User: Which surface of the target does this minibinder cover? The target is a NERD domain-containing protein from Bacillaceae, possibly just one domain of it.

Target sequence: MKKERKISKEIEKLKAMRIRISKSHPKYELVEEHLRIRMSGYKGEKSLDYYLKFLPEKRYRILNGLRLPDKSTNTHFEIDTLLLSNSLMLDIDAKNHKGEIYFDHQFNQMFQTYDNIKKTYACPTTQLHRHQLQLRRLLQAYKFPIIPVESLVVFTNLSTTLTSSPNHPYAHKIIHSAGLLSKIEQFEKDHRKIILENKHIQRLTKLLLQLDTPFDGNILERFGINKSELLKGVHCPVCETLPMERTPRKWKCNNCGHSSYDAYLDSISHYFLLKGNTITNEKLRDFLLLPSRHAARNILRSWNLQREGKTKGSVYFYQDE

Starting binder: MSRSRRRRRRAIRALIEALFARLPGLTPEELIAILRALRPYFDEDDYNFVAEMFRERIKELRE

The predicted pose of the binder on its target:
């Protein structure tokens, strides 16, 4: 794979925020719901990797989790999985909805029935049409030949029942993940003409990786949560309770009894996910409720070595790479 | 690690893995409650080993 599938920065921020706000906070349930939805989406996408590994490595460039610019609208669009070959591009959108799914062509809707609850969504094929347009504009802007772009909505939960209104014109674009390899074989037969030479594929792959702009927005602002509302202390890596008690040798959780030499490392990561890109001894002492500058100094040095971060004087920087 | 501690850790691992396999539908909250209930049955070192196993299982469920 030319870009491996990773948990998004947004998910990491949501995980940190769920731990760092009170369970009684008015936004707690909203944060937990968003995290659940995003994690479920990631698990669905990750499940495709099982099928994608059967593809010939020399035939396909596989790019997961792309966030690409659309200069015509000054916006971005996201692709779960993009396959590149000499003859086609394939945009794969993963869905993990459970239960019975019905696709209504008349109003471009998708209905989910699960546990006697019915939910309504926009039909996912509409997004595929937008992505197809956006990909073509990107190719033209960078002077690549126009290559066929195929699109699939792939349902990754094997127990999900897929149905549609009669003669739904896009039903052929909707499959279960078990049918993925067969559908790719069909597209290969439909698109036999070589359009991009291997040099073009290599250039296009590099360009897409350079254009990839992962979301890194202010998650607290999105939920209307103030930094001052964040719970302080070292969190327990087992039960996530705050704060752990500092003992001479270990951090100890008074809730579940777990102890650890280095539980503070994950707590420092919460600071960088939620509060800012730099930290000082004073900010660390405040955030982790540390008793002395010496304790914080030792912790910062240990964290910086383990993260391979940078320092300038008394300021420590998050290292993205 | 001594041979006897390594043997004990293997036995504990097998027991906890069997528990997870027998009860696959446990939530993270239920797992934490079980872990706390196990506290009296292990010394500190063995309990921390058990707690690390529960940490990994809870991480998998939240992933």
């Amino acid at each position: 794979m030319k870009k491996e599938r990773k948990i998004s920065k947004e998910i990491e921020k949501l995980k940190a925020m769920r731990i760092r706000i009170s369970k009684s906070h008015p936004k707690y349930e909203l944060v937990e719901e968003h995290l659940r939805i995003r994690m479920s989406g990631y698990k669905g996408e990750k499940s495709l990797d099982y099928y994608l590994k059967f593809l010939p490595e020399k035939r396909y460039r596989i790019l997961n989790g792309l966030r690409l610019p659309d200069k015509s609208t000054n916006t971005h669009f996201e692709i779960d999985t993009l396959l590149l070959s000499n003859s086609l591009m394939l945009d794969i959108d993963a869905k993990n909805h459970k239960g019975e799914i019905y696709f209504d062509h008349q109003f471009n809707q998708m209905f989910q029935t699960y546990d006697n609850i019915k939910k309504t969504y926009a039909c996912p094929t509409t997004q595929l049409h937008r992505h197809q347009l956006q990909l073509r504009r990107l190719l033209q802007a960078y002077k690549f030949p126009i290559i066929p772009v195929e699109s699939l909505v792939v349902f990754t939960n094997l127990s999900t029942t897929l149905t549609s209104s009669p003669n739904h014109p896009y039903a052929h674009k909707i499959i279960h993940s078990a049918g993925l390899l067969s559908k790719i074989e069909q597209f290969e037969k439909d698109h036999r003409k070589i359009i991009l030479e291997n040099k073009h594929i290599q250039r296009l792959t590099k360009l897409l990786l350079q254009l990839d702009t992962p979301f890194d927005g202010n998650i607290l602002e999105r939920f209307g949560i103030n930094k001052s509302e964040l719970l302080k202390g070292v969190h327990c890596p087992v039960c996530e309770t705050l704060p752990m008690e500092r003992t001479p040798r270990k951090w100890k959780c008074n809730n579940c009894g777990h102890s650890s030499y280095d539980a503070y490392l994950d707590s420092i990561s919460h600071y960088f996910l939620l509060k800012g890109n730099t930290i000082t001894n004073e900010k660390l002492r405040d955030f982790l409720l540390l008793p002395s500058r010496h304790a914080a100094r030792n912790i910062l040095r240990s964290w910086n070595l383990q993260r391979e971060g940078k320092t300038k004087g008394s300021v420590y920087f998050y290292q993205d790479e | 690690m001594s041979r006897s501690r390594r043997r004990r850790r293997r036995a504990i691992r097998a027991l906890i893995e069997a528990l997870f396999a027998r009860l696959p539908g446990l939530t993270p909250e239920e797992l934490i409650a079980i872990l706390r209930a196990l506290r009296p049955y292990f010394d500190e070192d063995d309990y921390n080993f058990v707690a690390e196993m529960f940490r990994e299982r809870i991480k998998e469920l939240r992933e």

Advisor: It covers a patch of loops and short strands late in the target's sequence: the loop from P237 to E240, and the stretch from N255 through C256, G257 and H258 to S259. The patch offers small nonpolar surfaces, exposed backbone and a histidine ring, with acidic residues at its edge. The binder meets it with its second helix, which carries I32 and R36, and its third, which carries Y47, N48, A51, E52, R55 and R62. All structures and binding outcomes here are computed, not measured.

User: Each round is compared with the parent, the best design so far. What does N48E+R55Y do to the starting binder?

Advisor: It scores far below the parent. The binder's N48 hydrogen-bonds to the target's H258 and the backbone of S259, while R55 lies against the target's P237 and V238 and forms a salt bridge with D266. The variant has no reliable placement, so its contacts are unknown. Losing a hydrogen-bond donor and a positive charge could both matter.

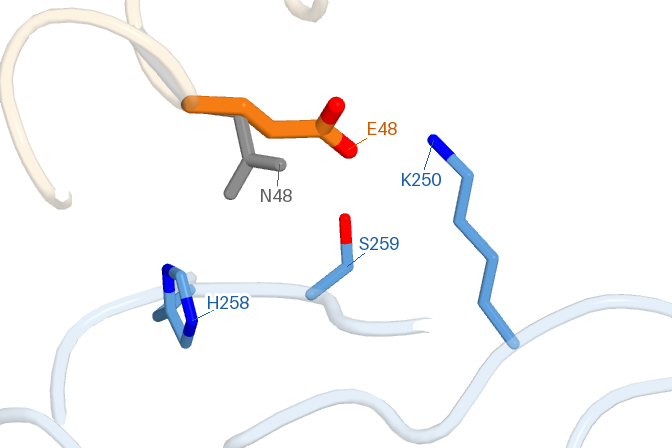
N48E near the target's K250, H258 and S259, with the variant laid onto the parent's pose; old side chains are gray, new ones orange and target residues blue. Only one of the repeated predictions is pictured each time, with dashes for its possible hydrogen bonds; the description keeps to bonds found in a majority of the models.

User: And R55Y alone?

Advisor: This is predicted to bind more weakly, again with an uncertain placement. A rigid ring may fit the target's P237 and V238 less well than a flexible, charged chain. The drop is smaller than before, suggesting that N48E adds a cost of its own.

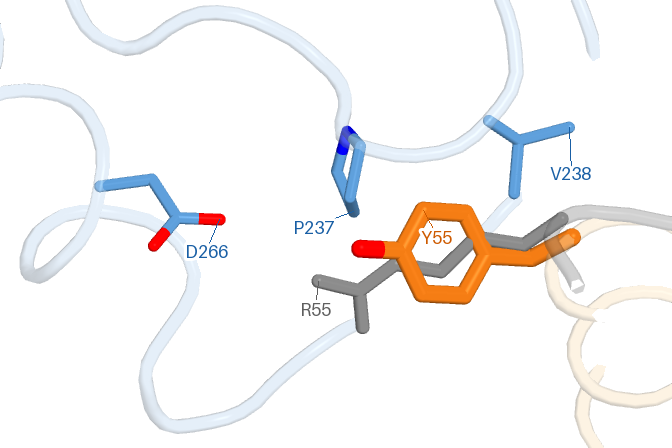
R55Y beside the target's P237, V238 and D266.

User: What about L26F+Y47F?

Advisor: The pair scores level with the parent, which stays. Binder position 26, in a loop, makes no lasting target contact either way. F47 gives up tyrosine's hydrogen bond to the backbone of the target's C256 but rests against C256 and G257, so the ring may matter more than the hydroxyl. The binder's L35 also gains contact with C256, while E52 loses its hydrogen bond to the target's H258.

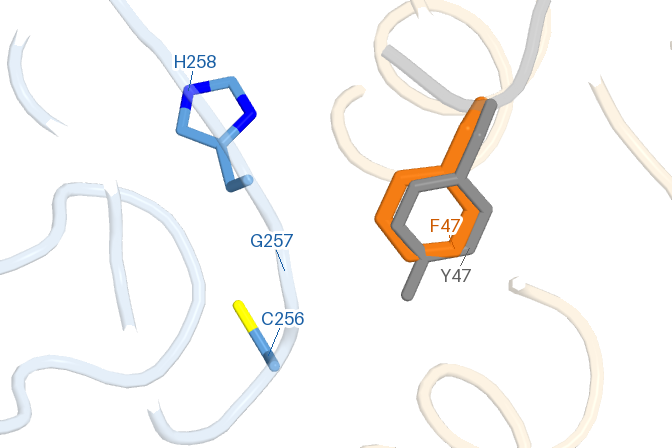
Y47F beside the target's C256, G257 and H258.

User: How does E52N fare?

Advisor: Predicted binding is essentially unchanged, and the parent is kept. The binder's E52 hydrogen-bonds to the target's H258 and lies against it, whereas the shorter asparagine only grazes it. I32 gains contact with the target's V238, while R36's hydrogen bond to N255 and R55's salt bridge to D266 disappear. The acid at position 52 appears dispensable.

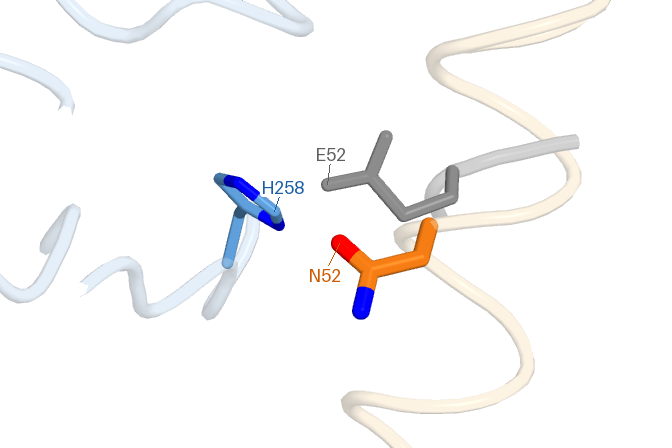
E52N beside the target's H258.

User: What happens with R36T+Y47I?

Advisor: It scores below the parent. The binder's R36 hydrogen-bonds to the target's N255 and touches C256, and Y47 covers G257. The variant cannot be placed with confidence. Both new side chains are shorter and branch near the backbone, so either might fail to reach this loop.

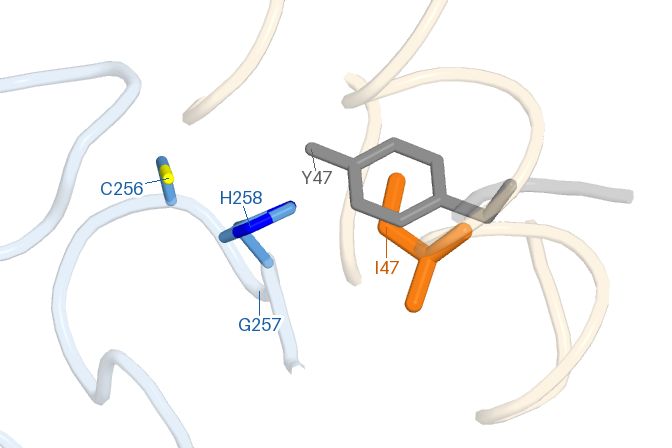
Y47I beside the target's C256, G257 and H258.

User: And E44D+N48F?

Advisor: Much weaker binding is predicted, with no dependable pose. The binder's E44 only brushes the target's S259, whereas N48 hydrogen-bonds to H258 and S259. A bulky ring unable to make those bonds is the likelier culprit, though the pair leaves that unproven.

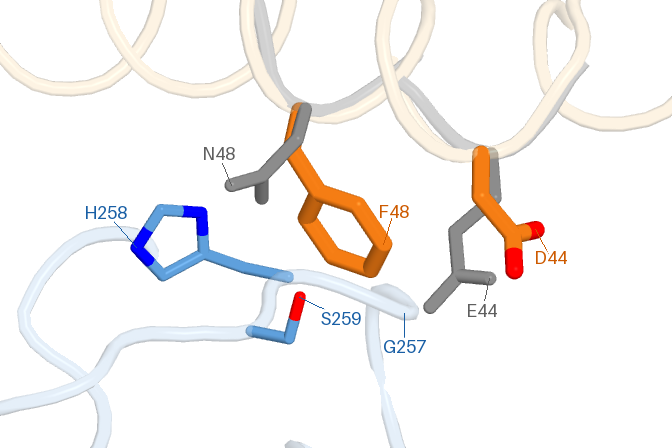
N48F and E44D near the target's G257, H258 and S259, with the variant laid onto the parent's pose.

User: What does Y47H+N48T give?

Advisor: This scores far below the parent, and its position on the target is unresolved. These neighbors on the third helix normally hold the target's C256 to S259 stretch. Histidine is smaller and more polar than tyrosine, and threonine lacks asparagine's amide, so either could loosen that hold.

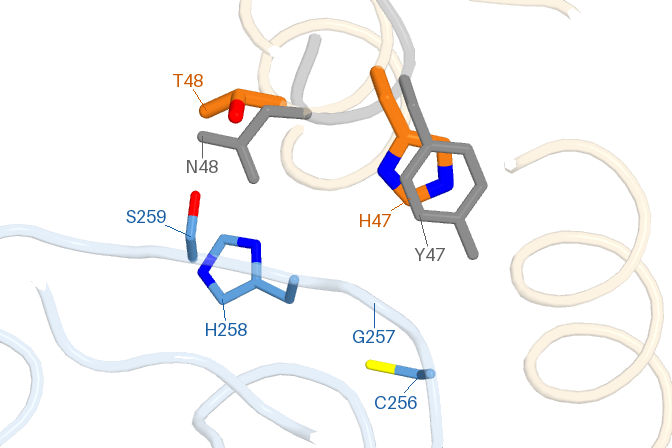
Y47H and N48T beside the target's C256, G257, H258 and S259.

User: How about I32V+R36K?

Advisor: It is predicted to bind much more tightly and becomes the parent. On the second helix, V32 touches the target's V238 as well as C239, where isoleucine touches only C239. K36 preserves the hydrogen bond to N255 and the contact with C256.

The third helix changes its contacts too. R55 swaps its salt bridge from the target's D266 to D262, I58 meets V238, and R62's backbone hydrogen-bonds to the target's K15. Hydrogen bonds from E52 to H258 and from E63's backbone to the target's K43 are lost. Slimmer side chains may let the binder settle better, but neither replacement can take the credit alone.

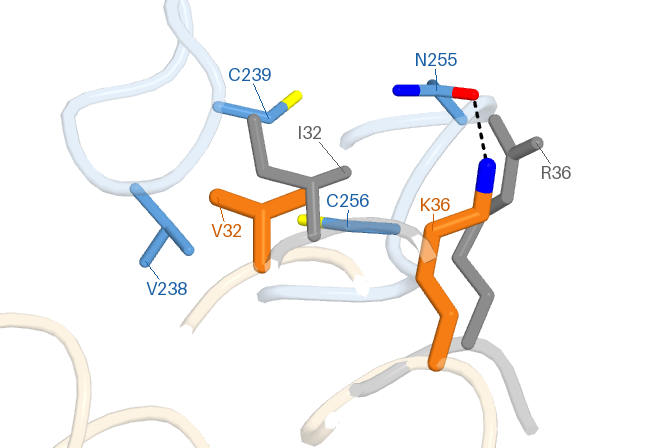
R36K and I32V beside the target's V238, C239, N255 and C256.

User: With those carried forward, what does R62L do?

Advisor: The variant scores far below its parent. Near the binder's end, R62 forms a salt bridge with the target's E240 and hydrogen-bonds to the backbone of P237 and V238, besides its backbone link to K15. Leucine merely skims the target's K15, M39 and E240. The binder's Y47 and N48 gain contacts, but V32 and I58 lose V238 and R55 loses its salt bridge. Arginine's charged, hydrogen-donating tip seems to anchor this end of the interface.

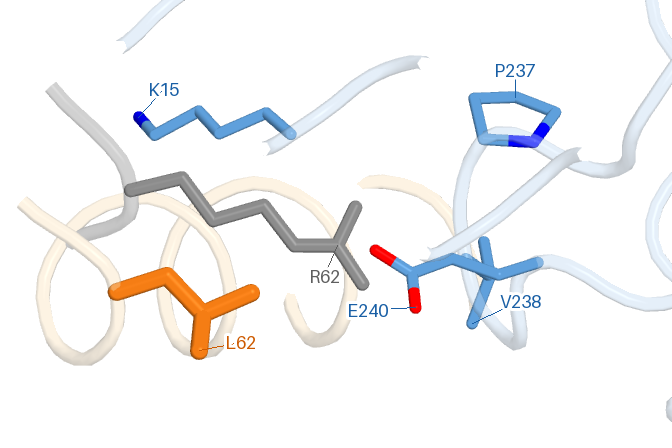
R62L beside the target's K15, P237, V238 and E240.

User: And K36H+R55H?

Advisor: Predicted binding is far weaker, and no trustworthy pose emerges. Histidine is shorter than either residue and mostly uncharged. It may miss K36's hydrogen bond to the target's N255, R55's contacts with P237, V238 and D262, or both.

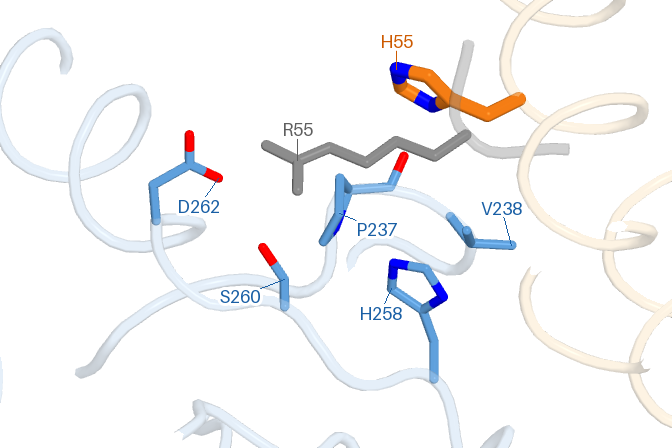
R55H beside the target's P237, V238, H258, S260 and D262.

User: What about E52K?

Advisor: It scores below the parent. The binder's E52 rests on the target's H258, and lysine hardly reaches it. Asparagine loses that contact without penalty in an earlier round, so contacts alone do not explain this. The positive charge may be unwelcome near the binder's own R55.

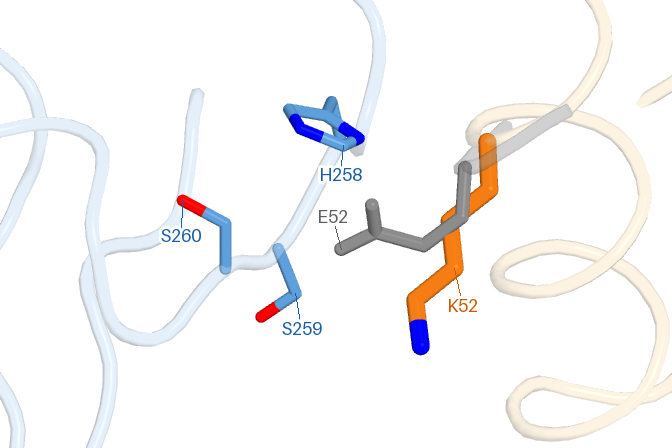
E52K beside the target's H258, S259 and S260.

User: How does Y47I do by itself?

Advisor: It is predicted to bind far more weakly, with no convincing placement. Glycine has no side chain, so the target's G257 offers a flat piece of backbone for a ring to lie on. Branched isoleucine probably covers it poorly, and it cannot hydrogen-bond to C256.

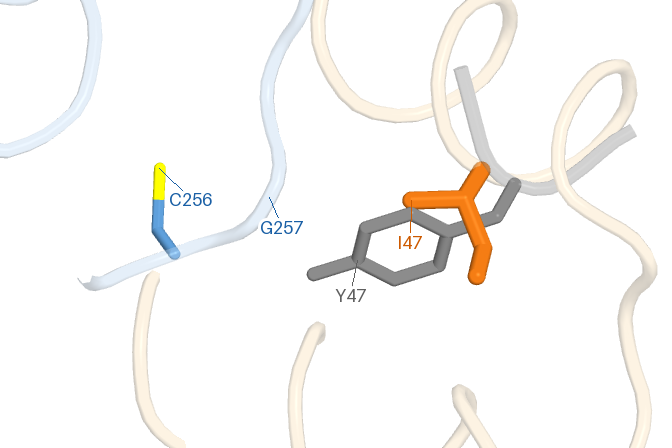
Y47I near the target's C256 and G257, with the variant laid onto the parent's pose.

User: And A51S?

Advisor: This scores above the parent and takes its place. The binder's A51 sits against the target's H258, and serine keeps that contact while adding a hydrogen bond. A small hydroxyl plausibly satisfies the histidine without crowding it. The gain comes despite N48 losing its hydrogen bond to the backbone of the target's S259.

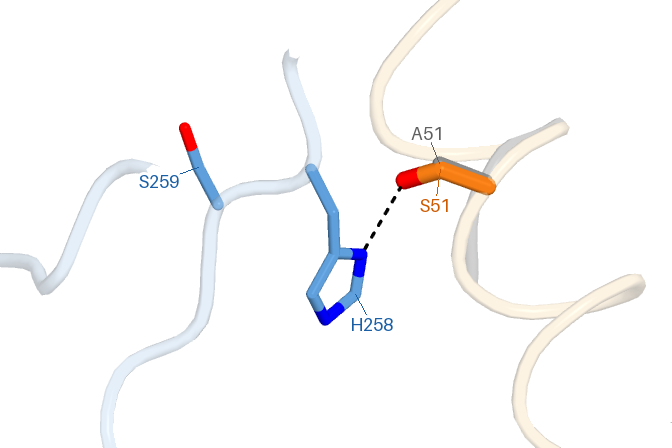
A51S beside the target's H258 and S259.

User: With S51 in place, what comes of V32I+E56F?

Advisor: The score hardly moves, so the parent stands. Isoleucine at binder position 32 keeps the target's C239 but loses V238, and position 56 has no persistent target contact either way. R55's salt bridge to D262 and R62's backbone bond to the target's K15 also go. This hints that K36 matters more than V32 in the earlier gain, though E56F clouds the comparison.

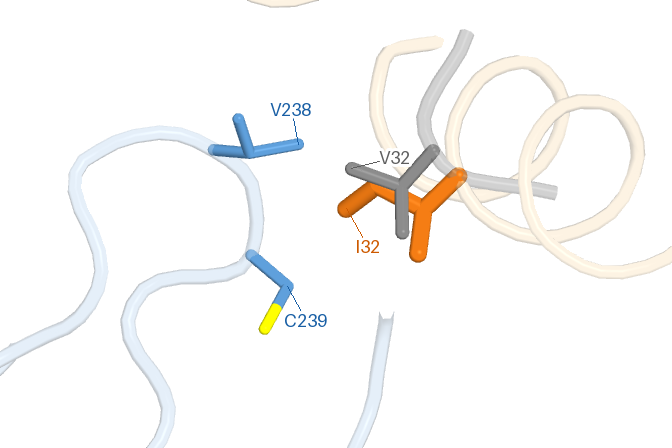
V32I beside the target's V238 and C239.

User: What does Y47D do?

Advisor: Far weaker binding is predicted. The short, charged aspartate makes no stable target contact in place of tyrosine's hold on C256 and G257. The binder's R39 reaches those residues instead, apparently without compensating, while R55 loses its salt bridge and R62 its backbone bond to the target's K15. This again points to a need for a broad ring.

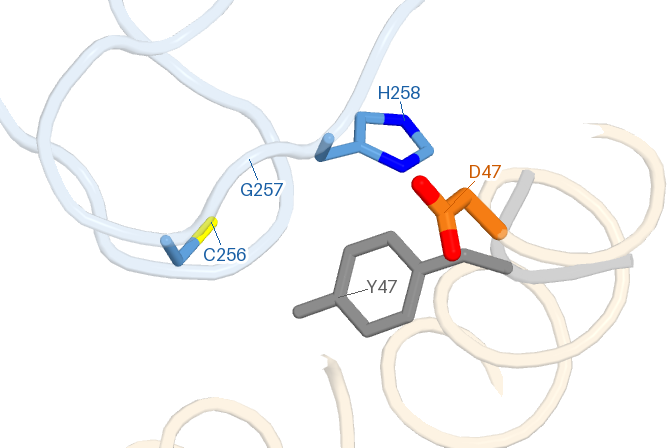
Y47D beside the target's C256, G257 and H258.

User: And R55K?

Advisor: It scores on a par with the parent and is not carried forward. Lysine still lies along the target's P237 and V238 but loses the H258 contact and the D262 salt bridge, while the binder's N48 regains its hydrogen bond to S259. A long, flexible, positive side chain seems sufficient without that particular salt bridge.

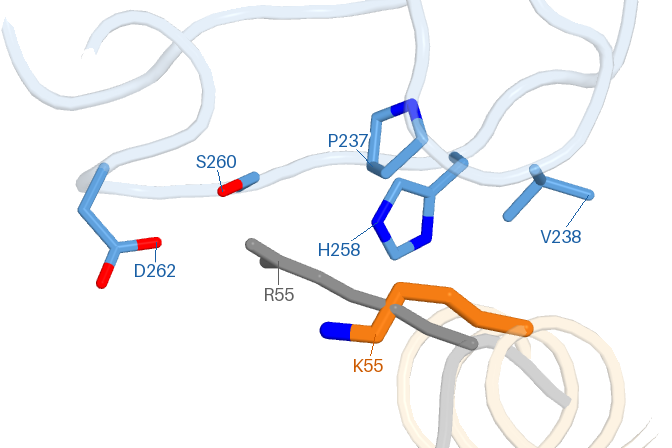
R55K beside the target's P237, V238, H258, S260 and D262.

User: What about Y47L+R55F?

Advisor: The pair falls far below the parent in score. L47 touches the target's G257 but loses the hydrogen bond to C256. F55 keeps P237 and V238 but loses H258 and the salt bridge. The binder's L35 gains contact with C256, and R39 hydrogen-bonds to the backbone of N254 and N255, evidently to little benefit. Either replacement could be responsible, since removing the ring at 47 and adding one at 55 are each costly in other rounds.

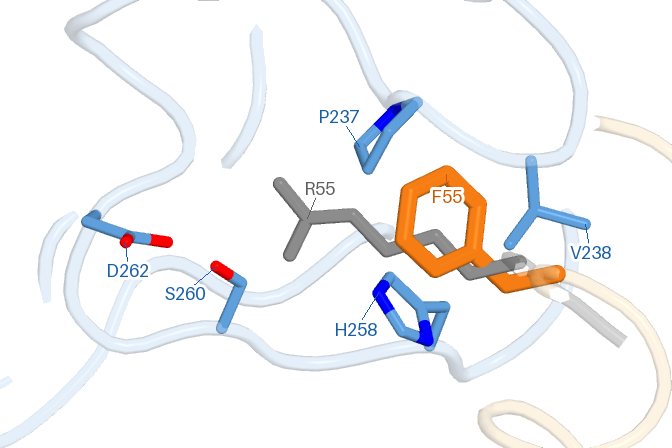
R55F beside the target's P237, V238, H258, S260 and D262.

User: Which design is best overall?

Advisor: The one carrying I32V+R36K+A51S. It is predicted to bind far more tightly than the starting binder, with a confidently modelled interface.

Final binder: MSRSRRRRRRAIRALIEALFARLPGLTPEELVAILKALRPYFDEDDYNFVSEMFRERIKELRE

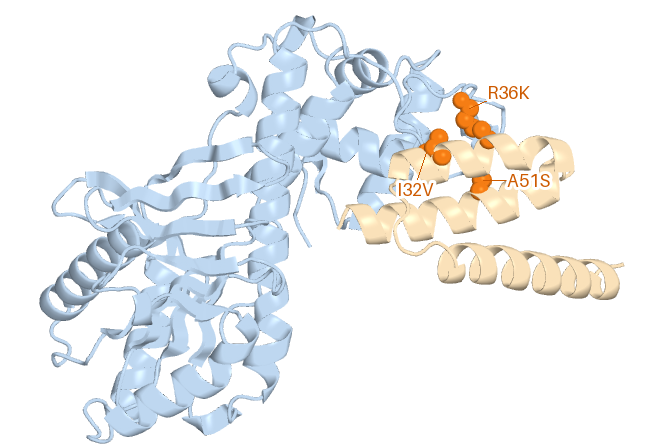
The final complex, with the target pale blue, the binder pale orange and the side chains that differ from the start as orange spheres.

User: So what does this target want from a binder?

Advisor: The predictions favor a hold on two neighboring stretches. Along the target's N255 to S259, they favor lysine at binder position 36, an aromatic ring at 47, where tyrosine or phenylalanine serves, and serine at 51 to hydrogen-bond with H258. Asparagine at 48 is worth keeping, though its replacements all come paired with others.

Along the target's P237 to E240, they favor valine or isoleucine at binder position 32, arginine or lysine at 55, and arginine at 62 to engage both the backbone and E240, with I58 covering V238. They disfavor aliphatic or acidic residues at 47, lysine at 52, rings at 55 and leucine at 62.